# Replacing residues at a nanobody interface

The target is a TonB C-terminal domain-containing protein from Lysobacter.

Target sequence: MKTLLLCSTLLACNAAIAAPDFDARITAAKAAVATRPGFIYDTAMVPAIHHALVPCVPKGNDPARGGDFVLVADVDRSGRASNIDVRPASPLARCFARTFAALTLRPPPLVPGQARYPVVVEMLTKP

Starting nanobody, numbered sequentially rather than by an antibody scheme: EVQLVESGGGLVQPGGSLRLSCAASGSIFSIYTMAWYRQAPGKGRELVAGIASSGSTYYADSVKGRFTISRDNAKNTLYLQMNSLRPEDTAVYYCAFVLRVRIGQPPPQYWGQGTLVTVSS

Backbone model:
């Protein structure tokens, strides 16, 4: 059995489906920020991001130990986040995903026919 | 500590040009966004132009085609070239930098002191 056909093709099909979904969401969110309303919305989100991160860093712990991560989410008209995914899914990233999910964000700049607005949060934990 | 200092404001006739600069000093590590805002007397502060972390640029509709935002990363300096100035462009212009969120740091938003632009005949 050629490893390429049996495992690689099936894993590549499954991995390609899963991987483009996360990377495709990053691309879509970056395109949304590339508009004037998206730039304003993304910039205005920074205080909420900071607020959501604070409870995820226990006192006395090294905050850099968690490492960098990326969060993607969809935000609806009411400012509620859904379909949240983080990579890598460290304990810090999973905590932030929960506190981020609990936020009520500003209504995003949806265009006609758009029900959900893609967002990306790139978290840098090192100096 | 990041400090932002604007310069290049002044009095100019309608149709004239000015170039604003915003020099950033201190430990600037990871800039997320940079922008120019303005505040006319008795009005709220509004976005004039911005640069995202991707390098994409944005403009208020009222300034498109007349203003150009740019940056010099080597000098940590933000620019606003303002052409075809109109009396309604009269305002105090502020630069703003937003750094990427860092664990254990205060909210990473910094403002300059502002520079006055007056467009009057």
């Amino acid at each position: 059995m050629k490893t390429l056909l049996l495992c690689s093709t099936l894993l590549a099909c499954n991995a390609a489906i899963a991987a483009p979904d996360f990377d495709a969401r990053i691309t879509a969110a970056k395109a949304a920020v590339a508009t004037r309303p998206g730039f304003i919305y993304d910039t205005a989100m920074v205080p909420a991001i900071h607020h959501a991160l604070v409870p995820c860093v226990p006192k006395g712990n090294d905050p850099a130990r968690g490492g960098d991560f990326v969060l993607v989410a969809d935000v609806d008209r009411s400012g509620r986040a859904s379909n949240i995914d983080v990579r890598p899914a460290s304990p810090l990233a999973r905590c932030f995903a929960r506190t981020f999910a609990a936020l009520t964000l500003r209504p995003p700049p949806l265009v006609p026919g758009q029900a959900r607005y893609p967002v990306v949060v790139e978290m840098l934990t090192k100096p | 500590e990041v400090q932002l200092v604007e310069s290049g404001g002044g009095l100019v006739q309608p149709g004239g040009s000015l170039r604003l600069s915003c020099a950033a000093s201190g430990s600037i590590f990871s800039i997320y966004t940079m922008a120019w805002y303005r505040q006319a007397p008795g009005k709220g502060r509004e976005l004039v132009a911005g640069i995202a972390s991707s390098g994409s640029t944005y403009y208020a509709d009222s300034v498109k085609g007349r203003f150009t935002i740019s940056r010099d990363n080597a000098k940590n300096t933000l620019y606003l070239q303002m052409n075809s100035l109109r009396p309604e462009d009269t305002a105090v212009y502020y630069c703003a930098f937003v750094l990427r969120v860092r664990i254990g740091q205060p909210p990473p938003q910094y403002w300059g002191q502002g520079t006055l632009v007056t467009v009057s005949s």

Every structure here, and every gain, loss or lack of change, is computed rather than measured.

## CDR2 and CDR3 along the target's helices

Trial 1 makes the binder replacements G50→N, R102→A and P108→L. Predicted binding is reduced, so the starting design remains the reference, the best design so far, on which each trial builds. Originally, G50 and R102 only graze target F39 and P127, respectively, while P108 rests on target V46. The variant cannot be placed reliably on the target, and no single replacement can be blamed.

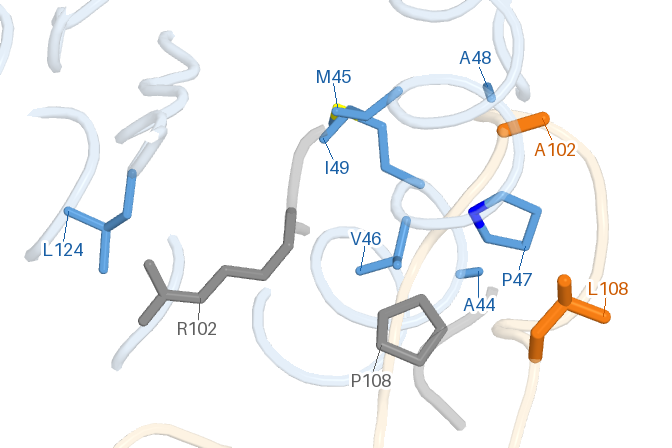
R102→A and P108→L overlaid on the earlier pose near target V46, P47 and L124, with old side chains gray, new ones orange and target residues blue. Dashes in these pictures mark polar contacts in a single prediction; the text goes by what most predictions agree on, which may be fewer bonds.

Trial 2 pairs Y58→N with Y59→R in CDR2. The variant is a poorer predicted binder and is dropped. In the reference, Y58 lies across target A34, T35, R36 and F39, whereas Y59 has no consistent partner. Losing the broad ring at 58 is a plausible cause, but the variant yields no dependable pose to confirm it.

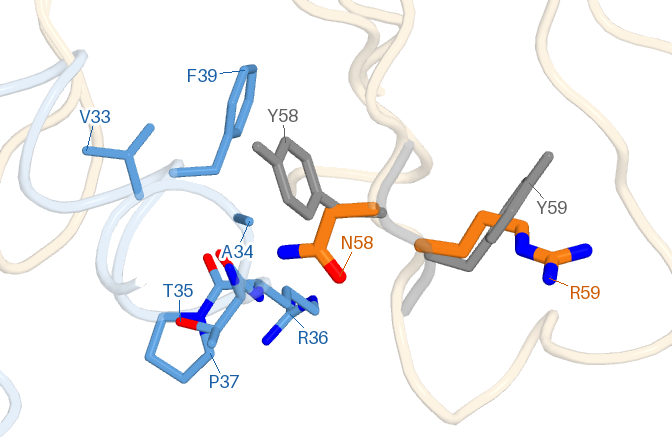
Y58→N and Y59→R overlaid on the earlier pose, beside target A34, T35, R36 and F39.

Trial 3 combines S30→R, T57→L and Q105→D, one in each CDR. It is superior by the score and becomes the reference. The longer R30 packs against target L124, which serine only brushed. L57 just reaches target A34, and position 105 loses its backbone hydrogen bond to target H50. The binder also shifts: its S56 meets target V33, its R100 leaves target L124 to hydrogen-bond with H50, and its Y32 loses a hydrogen bond to target D42. The gain belongs to the combination.

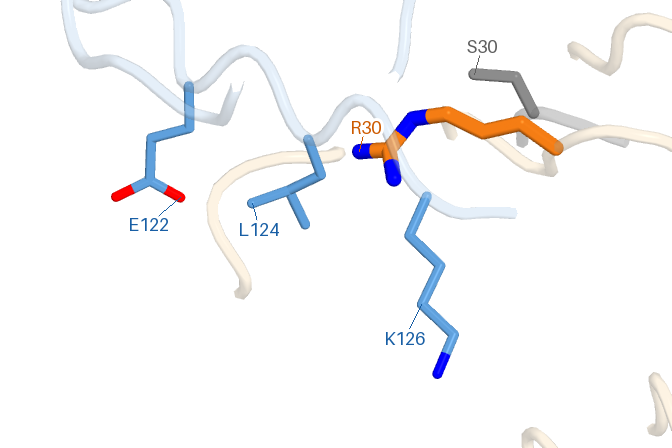
S30→R near target E122, L124 and K126, with the old binder overlaid on the new pose.

In trial 4, R100→Q in CDR3 has a positive predicted effect and is kept. Glutamine preserves the hydrogen bond to target H50 without arginine's packing against it. A shorter, neutral polar side chain apparently suffices here, though the contacts do not show why it does better.

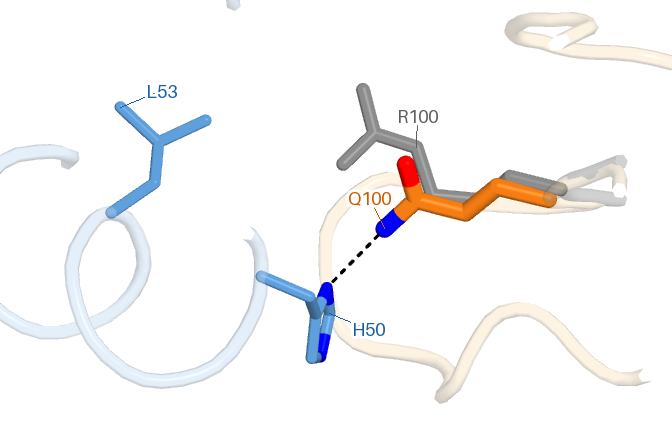
R100→Q beside target H50 and L53.

## CDR2 and the target surface from K30 to F39

Trial 5 introduces I51→V and Y58→L. The pair is inferior by the score, and the reference stands. Position 51 skims target F39 either way, and L58 touches the same target residues as tyrosine: A34, T35, R36 and F39. Leucine may cover them less well than a flat ring, but the contacts alone do not explain the loss.

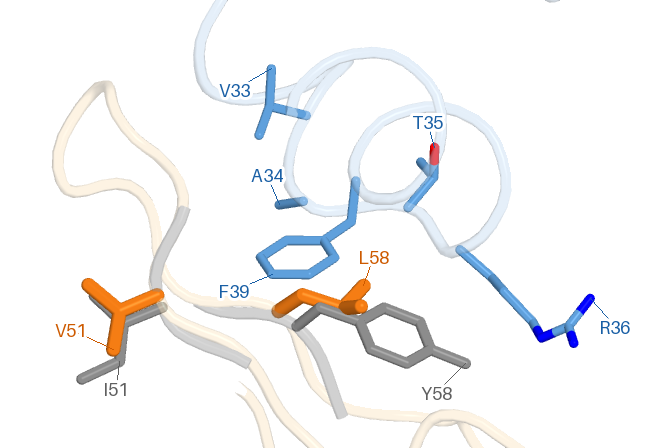
Y58→L and I51→V with target V33 through R36 and F39.

With S54→A in trial 6, predicted binding is improved, giving a new reference. Serine sits loosely among target K30, V33, V120 and E122, while alanine settles against E122. Removing a hydroxyl that has no hydrogen-bond partner on the target may make this spot easier to bury. The gain comes even though binder Q100 loses its hydrogen bond to target H50.

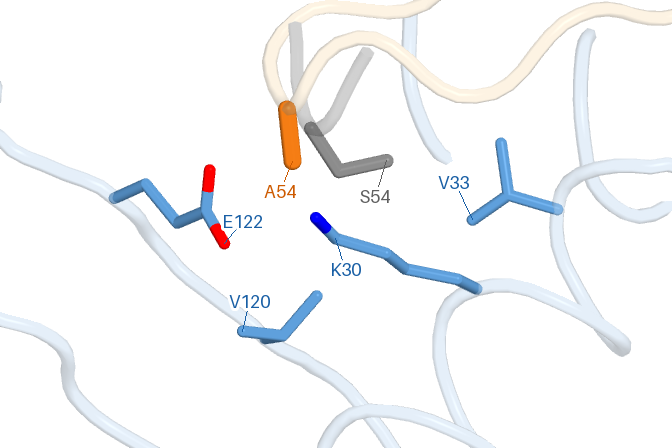
S54→A among target K30, V33, V120 and E122.

Trial 7 tries Y58→W with the reversion D105→Q. The predicted effect is strongly negative, and neither is retained. Tryptophan keeps tyrosine's target partners, and the backbone at 105 now bonds to target H50 in both designs. Elsewhere, binder F29 and R30 lose their packing and salt bridge, respectively, with target D62, and binder I103 leaves target G60. The bulkier ring might disturb the binder's seating, although its effect is not isolated.

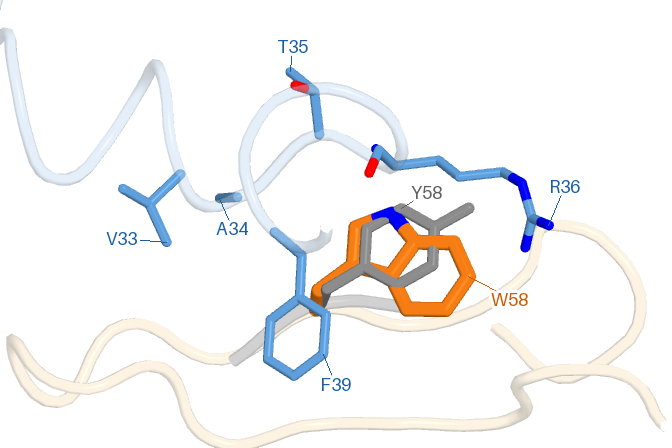
Y58→W against target V33 through R36 and F39.

Trial 8, F29→L with Y58→D, gives a much poorer predicted binder and is set aside. L29 keeps only a faint contact with target D62, and the salt bridge from binder R30 to D62 disappears. D58 gains a hydrogen bond to the backbone of target R36 but loses target A34. Burying a small charged group in place of a ring may cost more than the new bond returns.

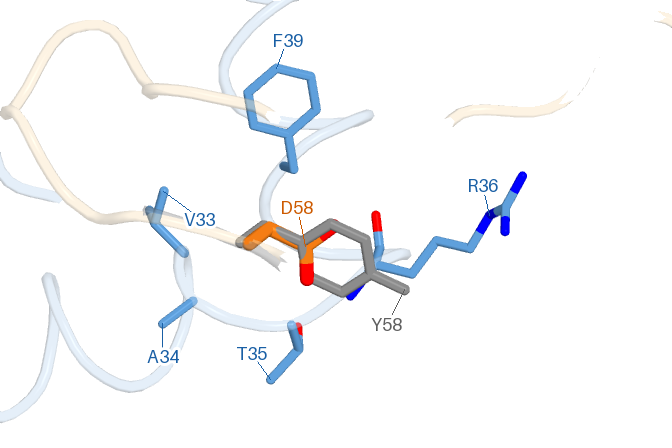
Y58→D beside target V33 through R36 and F39.

## The three CDRs across the target's helices and loops

Trial 9 makes F29→Y in CDR1 and I103→F in CDR3. The result is a better predicted binder, and both carry forward. In the reference, I103 lies along target G60, N61 and D62. Phenylalanine instead occupies the nonpolar patch of target L53, V54, V57 and P63, a likely better match for a hydrophobic side chain. Position 29 moves from target D62 to P63, and binder R30 trades its salt bridge for a hydrogen bond to the backbone of target L124.

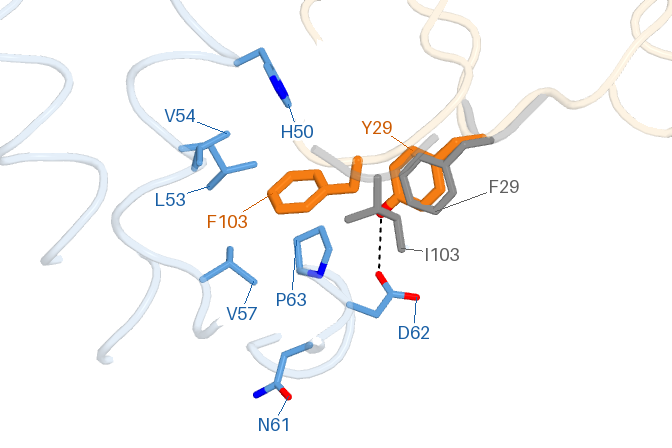
I103→F and F29→Y around target L53, V54, V57, D62 and P63.

Trial 10 brings S53→Q in CDR2 and G104→Y in CDR3. Predicted binding is improved, and this variant takes over as the reference. Like serine, Q53 hydrogen-bonds to target D42, but it also packs against D42, V46 and I49 and bonds to the target backbone at V120 and E122. Its length and amide tip seem suited to bridging helix and strand. Where glycine hardly met the target, Y104 lies on target V54 and K59 and bonds to the backbone of V57, P58 and K59. Either replacement, or both, could supply the gain.

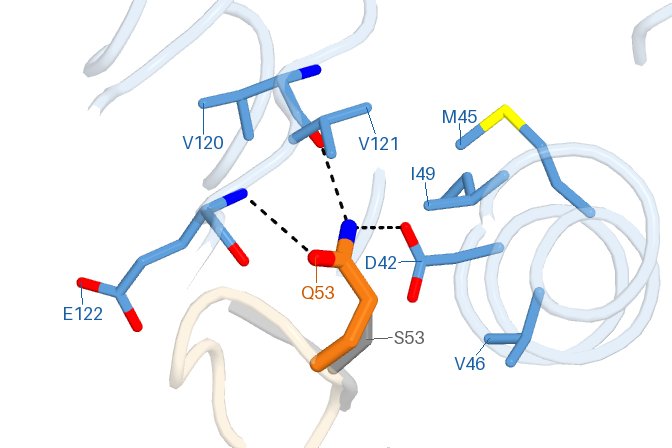
S53→Q among target D42, V46, I49, V120 and E122.

In trial 11, R30→N, I51→V and A52→G leave predicted binding essentially unchanged, so the reference stays. N30 loses arginine's hydrogen bond to the backbone of target E122 and most of its contact with target L124. G52 loosens the packing on target F39, which position 51 still only grazes. New contacts between binder Y29 and target K126 may compensate.

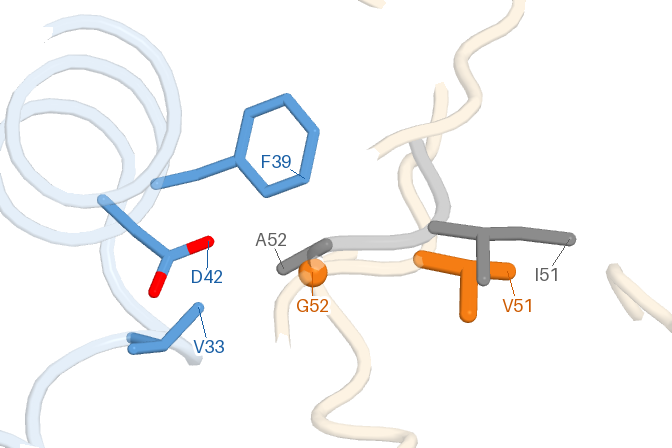
A52→G and I51→V near target V33, F39 and D42.

## CDR1 and CDR3 along target V46 to K59

Trial 12 tests Y32→F in CDR1. The predicted effect is neutral, and tyrosine is retained. Both rings rest on target V46, suggesting that the hydroxyl adds little. Binder Y104 also loses its hydrogen bond to the backbone of target K59 without evident cost.

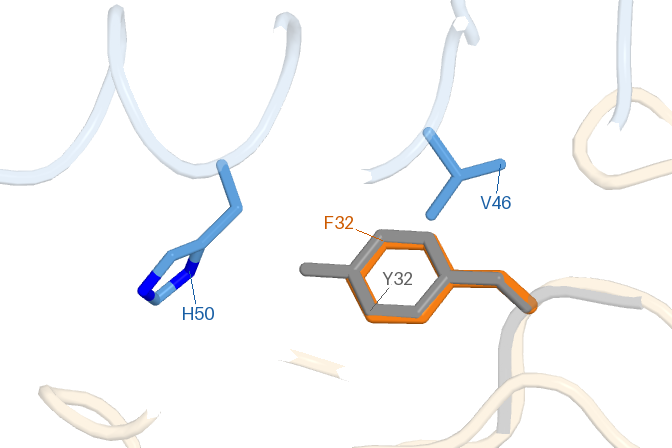
Y32→F beside target V46 and H50.

Trial 13, Y104→H, is about level with the reference by the score and is not adopted. Histidine only brushes target H50 and V54, giving up tyrosine's packing and its hydrogen bonds to the target backbone from V57 to K59. Those bonds may be worth less than they appear, or rearranged contacts at binder Y29 and R30 may offset their loss.

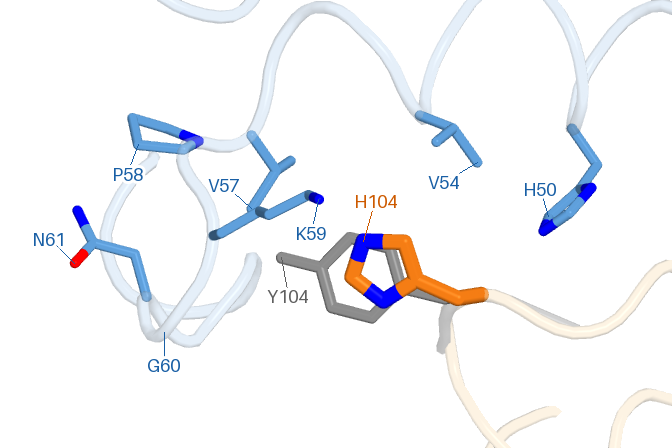
Y104→H near target H50, V54 and the V57–N61 loop.

Trial 14 makes Y104→V. Predicted binding is sharply reduced, so Y104 stays. Valine also gives up tyrosine's contacts, making only a hydrogen bond from its backbone to target H50. This time the binder shifts, bringing its R30 onto target M123 and its Y32 to target H50. Since histidine sheds the same contacts harmlessly, their loss is an insufficient explanation. Valine branches close to the backbone and may hinder a loop shape that glycine, tyrosine and histidine allow.

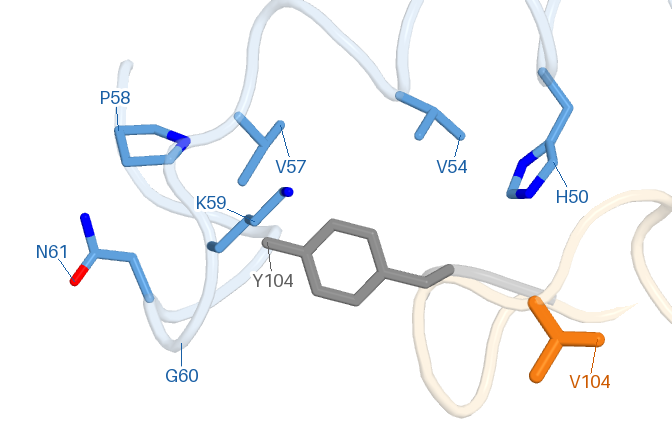
Y104→V with target H50, V54 and the V57–N61 loop.

## CDR1 and CDR2 around target F39, D42 and V46

Trial 15 combines Y32→M, T33→S and Q53→V. The variant is far inferior by the score and is discarded. M32 still rests on target V46, but S33 loses threonine's packing on target F39 and scarcely reaches T43. V53, short and nonpolar, merely grazes target D42 and makes none of glutamine's hydrogen bonds. The changes at 33 and 53 are the likelier causes, though neither is tested alone.

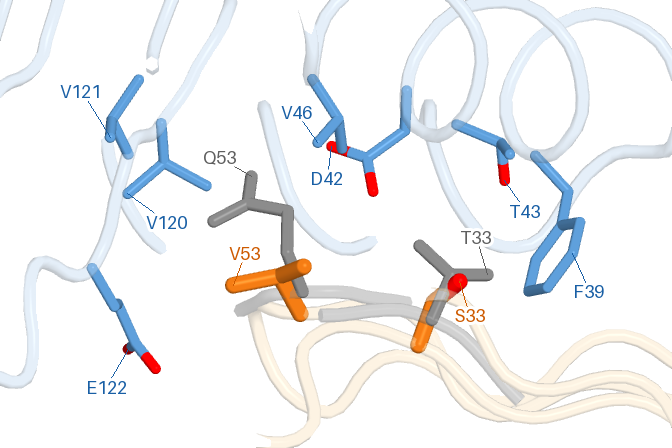
Q53→V and T33→S among target F39, D42, T43, V46, V120 and E122.

For Y32→D in trial 16, predicted binding is about the same, and the reference is kept. Even aspartate maintains the contact with target V46. Binder Y29 loses target T125 and P127, while binder Q100 gains packing on target H50. Position 32 therefore seems not to need a ring.

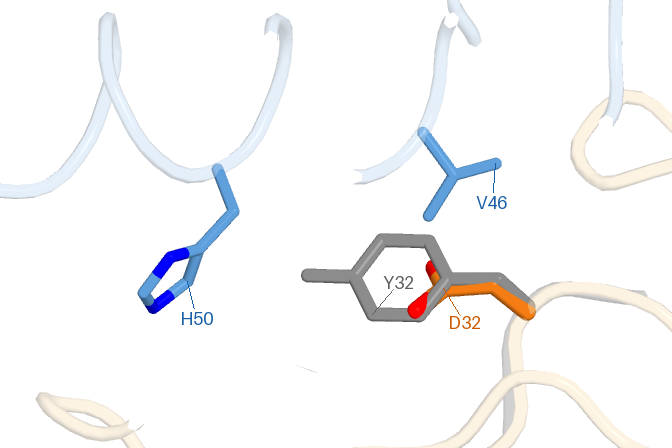
Y32→D next to target V46 and H50.

Trial 17 pairs A52→R with S56→T in CDR2. The predicted effect is negative, and both are dropped. Arginine exchanges alanine's packing on target F39 for contact with target V33, salt bridges to D42 and E122, and a bond to the V120 backbone. T56 keeps target V33 but loses serine's packing and hydrogen bond with target K30. That loss, or the cost of burying a large charged group, may outweigh the salt bridges.

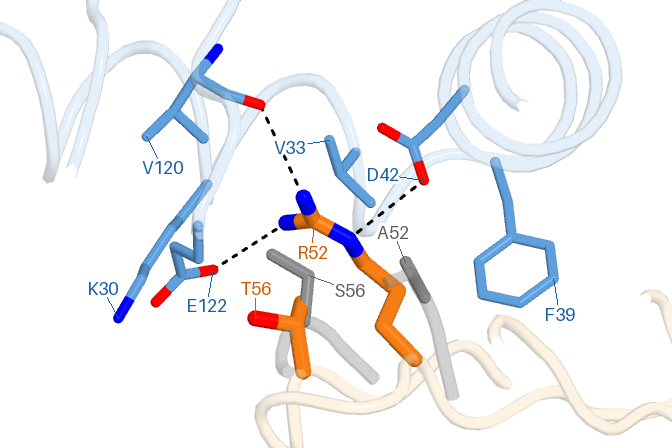
A52→R and S56→T with target K30, V33, F39, D42, V120 and E122.

Trial 18 makes G50→R in CDR2. It is a far poorer predicted binder, so glycine remains. G50 lies at the edge of target F39, and with arginine there the complex has no reliable modelled arrangement. The variant containing N50 in trial 1 also lacks one, suggesting little room for a side chain beside the target's ring.

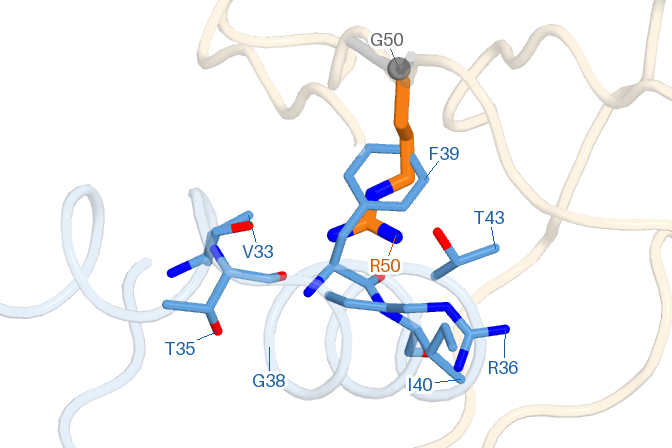
G50→R overlaid on the earlier pose, near target R36, F39, I40 and T43.

## The whole interface

The best design overall is the one from trial 10, a far better predicted binder than the start, with a confidently modelled interface. It carries F29→Y, S30→R, S53→Q, S54→A, T57→L, R100→Q, I103→F, G104→Y and Q105→D.

Final sequence: EVQLVESGGGLVQPGGSLRLSCAASGSIYRIYTMAWYRQAPGKGRELVAGIAQAGSLYYADSVKGRFTISRDNAKNTLYLQMNSLRPEDTAVYYCAFVLQVRFYDPPPQYWGQGTLVTVSS

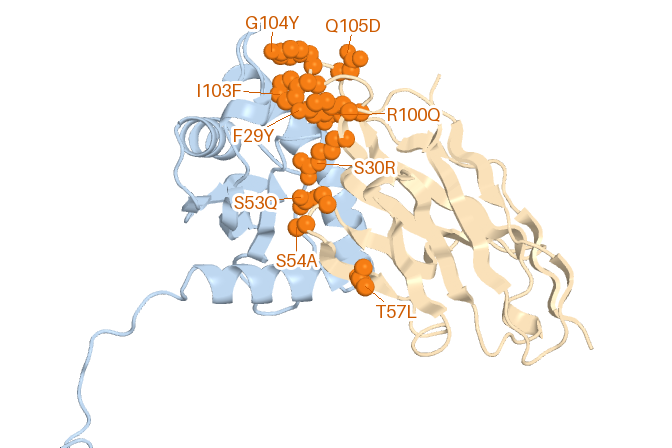
The final complex, with the target pale blue, the binder pale orange and side chains that differ from the start as orange spheres.

The predictions favor a binder that surrounds target F39 with compact T33, A35 and A52, framework L47 and the flat ring of Y58, while keeping glycine at 50. Nearby, they favor a long, neutral hydrogen-bonding side chain, Q53, linking target D42 to the V120–E122 strand, with small A54 and S56 beside target K30.

In CDR3, the favored arrangement has Q100 hydrogen-bonding to target H50, F103 on the nonpolar patch of target L53, V57 and P63, and tyrosine or histidine at 104. In CDR1, Y29 and R30 reach the target's C-terminal stretch, although their contacts vary, and position 32 accepts tyrosine, phenylalanine or aspartate.

The predictions argue most directly against arginine at 50 and valine at 104. With less certainty, because the replacements come in groups, they also disfavor replacing Y58, shortening T33 and Q53, and combining arginine at 52 with threonine at 56. Across this surface, a side chain that fits the available space appears to matter more than an extra hydrogen bond or salt bridge.